The target was the bacterial 50S ribosomal protein L16.

Target sequence: MLLTPKRWKHRKQMIKHISGLSTRGAEVSFGDYGLKALESDFITNRQIEAARKVIVRYTRKVGKLWIRIFPDVPMTKKGLEMPMGKGKGDVEKFVARVKRGRIMFEVTGLDEATAKLALSSAAKKLGVKTTVIGKGEIR

Starting binder sequence: HHGMTDEQYMEVFVRFLREELPYVYLDGSATREYVRVMARDYDLSPEQTEEALQVADEVDEELQ

A model of the two together, with the target as the first chain:
């Protein structure tokens, strides 16, 4: 019924269309402020670690951090999909599939100005458009 | 699980938890709640979720 060649061009469009708004992790659940993705993308485990390090500078002795995305998609040098039957010898890195609307990081123990600075600074490591939202906000 | 067996997926998930839980540690109850939410977000089975909660307990004990 569905043809592969016809789907090739629409695969990119369907990925963006299928990505839609996140239905999970779309609200700040633990902290006072969260960093929400405004577009869908893949975020590498290295980018997540870089963002964590930025936020930790602000939270060190006074606050806590939650990482809400888990890089569970193995990626080879050839692409995002893992070759069938291959072991970890072919995996170069892991990425998190982030949908628009996903809360990626949360913080507590910081005032609003500091939390926004921490989260917006961390966002520069992630390479996606983001916004900072507070607990209980729906955007 | 993205071409991984359930065992391989859990190995990656557990490693992620051990690396990140020290940054989210509040007390055992709060850590377990975080793990439950993450397990739900990534569709872990009840058995897998219990395994992840055991990791949370182990990390909590080590930080005491």
């Amino acid at each position: 019924m569905l043809l592969t060649p016809k789907r090739w061009k629409h695969r990119k469009q369907m990925i963006k269309h299928i990505s839609g708004l996140s239905t999970r992790g779309a609200e700040v659940s633990f902290g006072d402020y969260g960093l929400k993705a405004l577009e869908s993308d893949f975020i590498t485990n290295r980018q997540i670690e870089a963002a964590r390090k930025v936020i930790v500078r602000y939270t060190r002795k006074v606050g806590k951090l939650w990482i809400r995305i888990f890089p569970d998609v193995p990626m080879t040098k050839k692409g995002l999909e893992m070759p069938m039957g291959k072991g970890k010898g072919d995996v170069e890195k892991f990425v998190a599939r982030v949908k628009r609307g996903r809360i990626m990081f949360e913080v507590t123990g910081l005032d609003e100005a500091t939390a926004k600075l921490a989260l917006s600074s961390a966002a520069k490591k992630l390479g996606v458009k983001t916004t900072v939202i507070g607990k209980g906000e729906i955007r | 699980h993205h071409g991984m067996t359930d065992e391989q997926y859990m190995e990656v998930f557990v490693r992620f938890l051990r690396e990140e839980l020290p940054y989210v540690y509040l007390d055992g109850s709060a850590t377990r709640e975080y793990v439950r939410v993450m397990a739900r977000d990534y569709d872990l089975s009840p058995e897998q979720t219990e395994e992840a909660l055991q990791v949370a307990d182990e990390v909590d004990e080590e930080l005491q």

Every structure and binding outcome below was computed, and none was measured experimentally.

Round 1 applied Y9L/F13R/R15Q to the starting design, and predicted binding was greatly reduced. Binder Y9 had rested against target F70 and hydrogen-bonded to target D72, whereas leucine only grazed D72. R13 traded the phenylalanine's contact with F70 for a salt bridge to D72, position 15 made no stable contact in either form, and the binder shifted. Stripping both rings from around F70 was a plausible cause, though no edit was isolated.

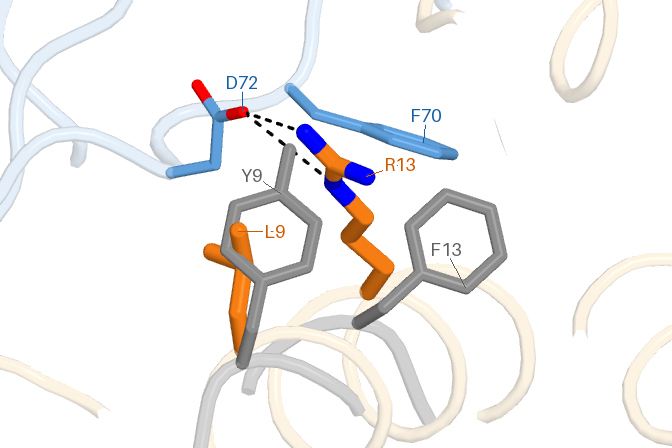
Y9L and F13R beside target F70 and D72, with old side chains in gray, new ones in orange and target residues in blue. Each close-up shows one of several predicted models, with close polar atoms joined by dashes; the description keeps to bonds found in a majority of the models.

Round 2 tried Y42L, which was predicted to be strongly deleterious. The tyrosine had lain against target I69, F70 and D72 and hydrogen-bonded to the backbone of F70. Leucine kept only the F70 packing, and as the pose moved, binder M4 left target P74 and F94. The site appeared to need the tyrosine's ring, its hydroxyl or both.

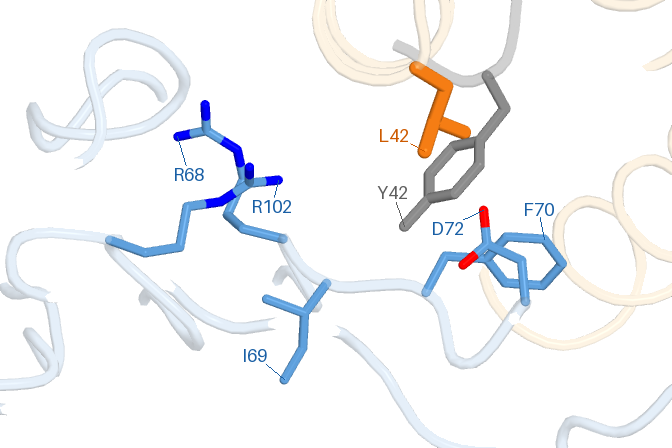
Y42L among target R68, I69, F70, D72 and R102.

In round 3, V12I improved predicted binding. Isoleucine retained the valine's contacts with target F70 and F94 and also reached D72, suggesting that its extra carbon fitted the space available in this pose. This variant replaced the starting design as the incumbent.

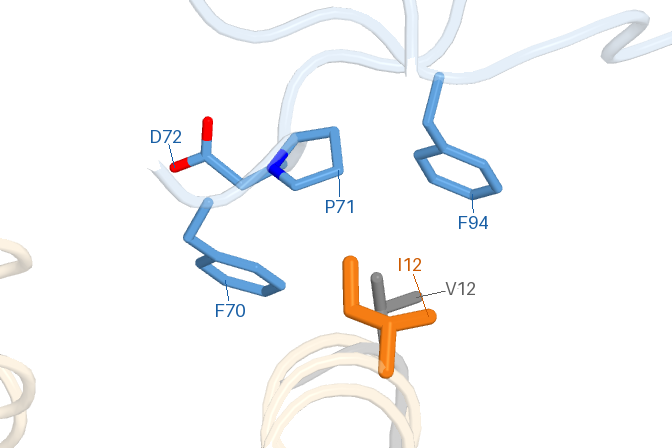
V12I with target F70, P71, D72 and F94.

Round 4 introduced Y9F, and the modelled interaction became much weaker. The ring still touched target F70 and D72, but without a hydroxyl it could not hydrogen-bond to D72. The binder also moved, and its I12 lost contact with D72. Since only the hydroxyl had been removed, that bond probably helped hold the first helix in place.

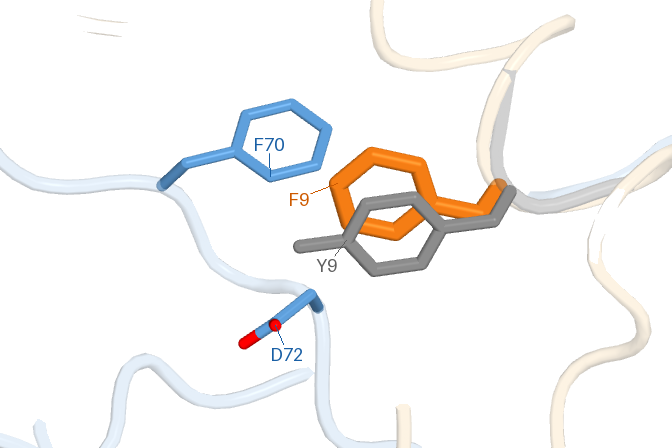
Y9F near target F70 and D72, with the old binder laid onto the new pose.

With Y42R in round 5, the design was far less likely to bind, by the model. It could not be placed reliably on the target, leaving no new contacts to interpret. Arginine is long and can donate hydrogen bonds, but it apparently could not reproduce the tyrosine's fit along target I69 and F70.

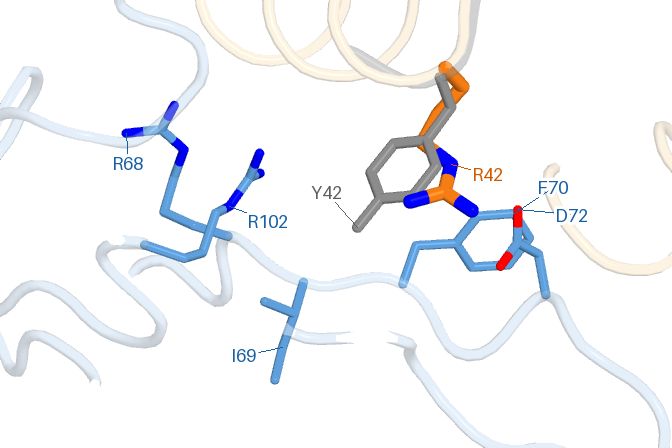
Y42R laid onto the earlier design's pose, with target R68, I69, F70, D72 and R102.

Round 6 tested F16Y, which was expected to reduce affinity. The new ring kept target F70 and P71 and added F94. Other contacts formed too, but binder Y9 and I12 both came away from F70, and binder E20 lost its salt bridge to target R52. Accommodating a hydroxyl in this largely nonpolar patch may have unsettled the neighbors.

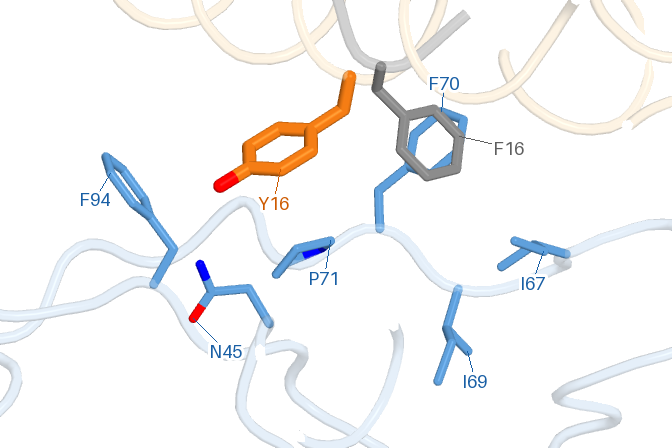
F16Y with surrounding target residues, including F70, P71 and F94.

Y34H, in round 7, sharply reduced predicted binding. Histidine preserved the hydrogen bond to the backbone of target I67 and the contact with W66, but it no longer reached target F30. Binder V24 also slipped from W66 toward I67. The hydrogen bond alone therefore seemed insufficient, and a larger ring spanning both target aromatics probably mattered.

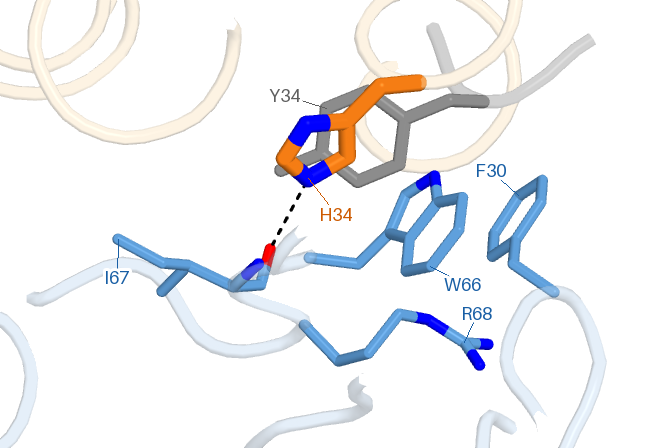
Y34H beside target F30, W66, I67 and R68.

Round 8 made the edit E33L, predicted to be neutral. Leucine settled against target F30, which the glutamate had only brushed, and binder H2 picked up a hydrogen bond to target E81. Binder Y34 and V37 already covered F30, so further packing may have had little to add. The edit was not kept.

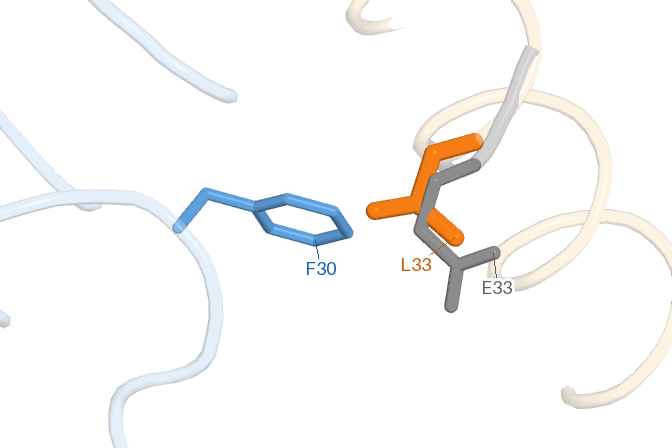
E33L next to target F30.

Round 9 combined M4K/Y9N/I12Y and was predicted to be highly deleterious. No dependable bound arrangement emerged. In the incumbent, these positions had together covered target F70, D72, P74 and F94. Added charge, a missing ring or extra bulk could each have disrupted that surface, and their effects could not be separated.

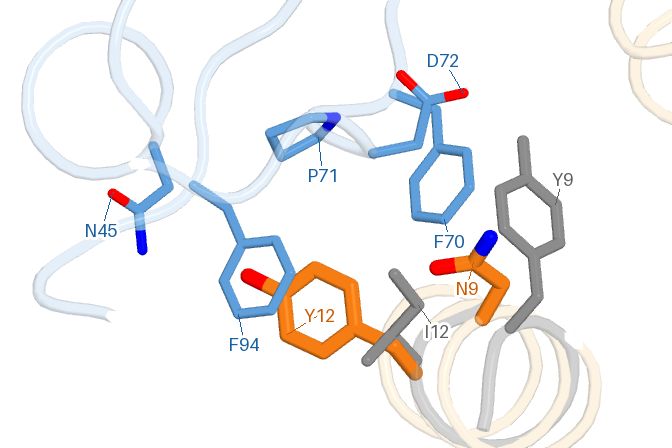
I12Y and Y9N laid onto the earlier design's pose, near target F70, P71, D72 and F94.

In round 10, Y9F/E20Q/V37Q made the modelled interaction much weaker. F9 again lacked the hydrogen bond to target D72, and uncharged Q20 stayed against target I67 but gave up the salt bridge to R52. Q37 still touched target F30. Y9F had been very costly alone, so the result said little about the other two edits.

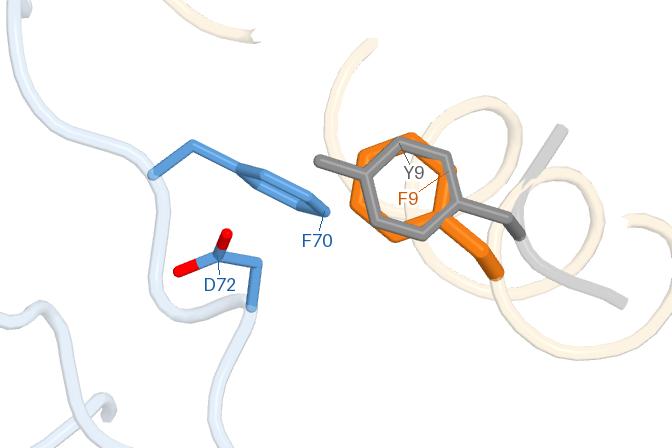
The Y9F edit of round 10, with target F70 and D72.

Round 11 tried M38W, leaving the design much less likely to bind, by the model. Methionine had lain along target R68, while tryptophan met I67 and F70 instead. The pose changed, and binder D41 lost its backbone hydrogen bond to target R24. The rigid indole was probably too bulky for a space that suited a flexible chain.

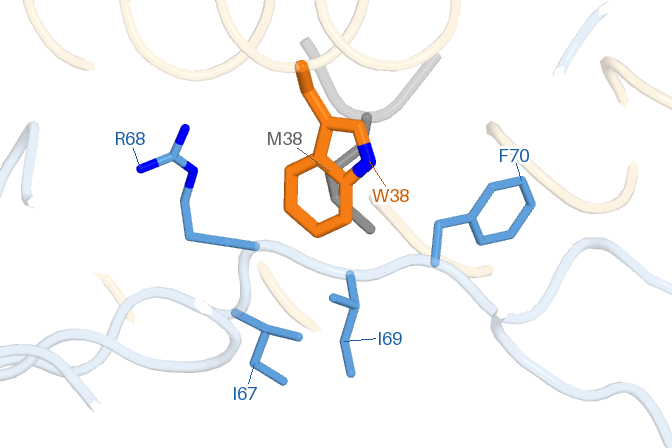
M38W alongside target I67, R68, I69 and F70.

Round 12 brought I12A/L26E/D27Q, and predicted binding was greatly improved. Where D27 had made no lasting contact, Q27 leaned on target K64 and hydrogen-bonded to the backbone of L65. A12 touched only target F70, and position 26 remained unengaged. In the shifted pose, binder S29 met target W66 and binder D41 bonded to the backbone of target G25, although binder E20 came near the similarly charged target E49. The glutamine offered a new anchor and the smaller alanine may have allowed the shift, but no single edit could be credited. All three were carried forward in the new incumbent.

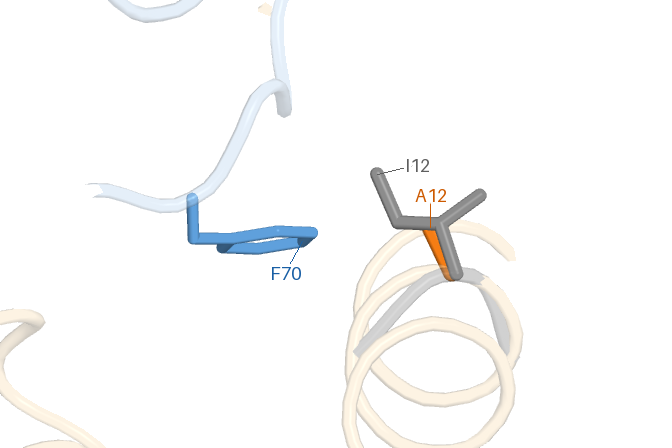
I12A near target F70, with the old binder laid onto the new pose.

Q27E, in round 13, was expected to reduce affinity substantially. Glutamate held neither target K64 nor L65, and the recently gained contacts of binder S29 with target W66 and binder D41 with target G25 disappeared. Glutamine's amide can donate a hydrogen bond to a backbone carbonyl, whereas a carboxylate of similar size cannot. This supported an anchoring role for Q27, which a negative charge did not replace even with a lysine nearby.

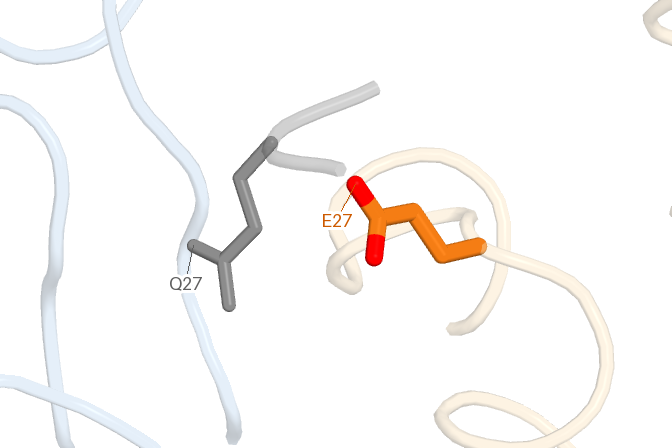
Q27E with the old binder laid onto the new pose and no target residue close enough to draw.

Round 14 tested H2I, and predicted binding was essentially unchanged. Although H2 had hydrogen-bonded to target D72 in the starting design, in the incumbent it only skimmed target M14. Isoleucine found no steady partner, consistent with a terminus that contributed little. The incumbent stayed.

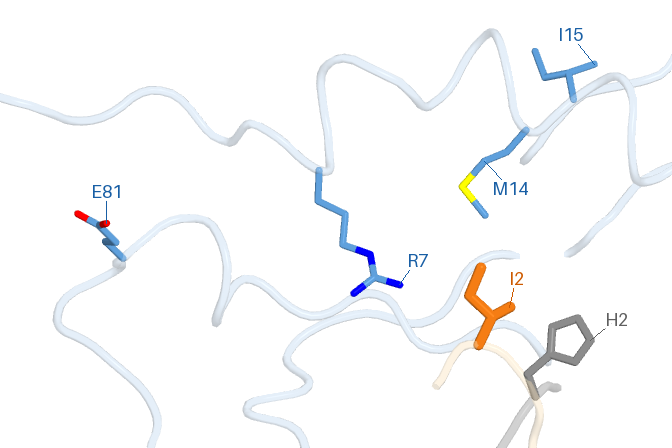
H2I with target R7, M14, I15 and E81.

In round 15, Y23M was predicted to be neutral. Methionine lay against target R52 as the tyrosine had, while binder E20 lost its contact with target I67. An aromatic ring seemed unnecessary at position 23, but the edit was not adopted.

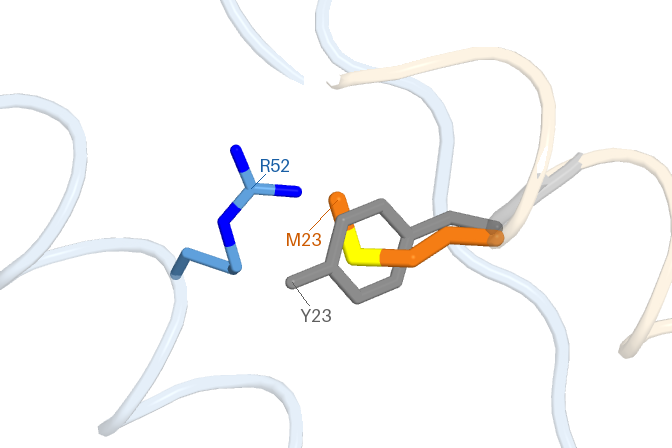
Y23M beside target R52.

Round 16 applied A12V/Y23R/Q54E, and the modelled interaction stayed about as strong. R23 formed a salt bridge with target E49 but also placed its positive charge against target R52. V12 touched target F94 in place of F70, and position 54 remained off the interface. Gains and losses may have cancelled, and the incumbent was retained.

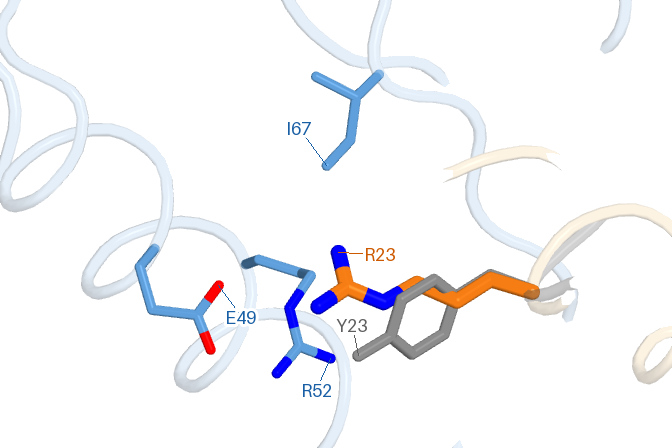
Y23R with target E49, R52 and I67.

D6L/E7D/E33Q, in round 17, was predicted to be strongly deleterious. Binder positions 6 and 7 had no persistent target contact before or after, and Q33 made fuller contact with target F30. The pose shifted and binder Y42 lost touch with target R102, but the contacts did not explain so large a drop.

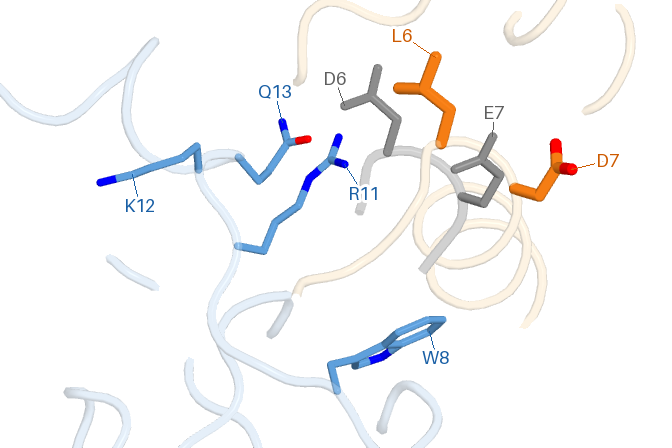
D6L and E7D with target W8, R11, K12 and Q13.

The best design overall came from round 12. It differed from the start by V12A/L26E/D27Q, had a confidently modelled interface and showed greatly improved predicted binding.

Final binder sequence: HHGMTDEQYMEAFVRFLREELPYVYEQGSATREYVRVMARDYDLSPEQTEEALQVADEVDEELQ

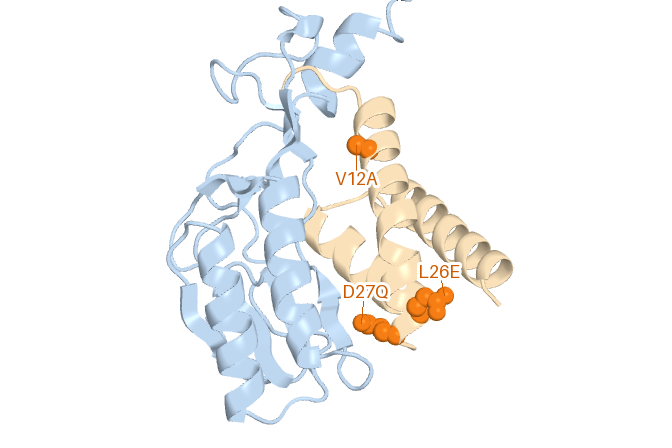
The whole final complex, with the target in pale blue, the binder in pale orange and the side chains of V12A/L26E/D27Q as orange spheres.

The predictions favored a binder that surrounded target F70 with aromatic rings and hydrogen-bonded to the exposed target backbone at L65, I67 and F70. Binder Y9, F13, F16 and Y42 formed that cluster. Tyrosine was preferred at 9 and 42, apparently for combining packing with a hydrogen bond, and phenylalanine was preferred over tyrosine at 16. Farther along, the model favored tyrosine at binder position 34 to span target F30 and W66, flexible methionine at 38, and glutamine's neutral amide at 27. Acidic binder residues E20, D41 and D43 paired with target arginines R52, R68/R102 and R24, respectively, although none was edited alone.

Small to medium aliphatic side chains suited binder position 12, with the best size possibly depending on the pose, while positions 2, 23 and 33 tolerated the single edits tried. The predictions argued against removing the hydroxyl at 9, adding one at 16, replacing the tyrosines at 34 and 42, crowding position 38 or putting an acid at 27.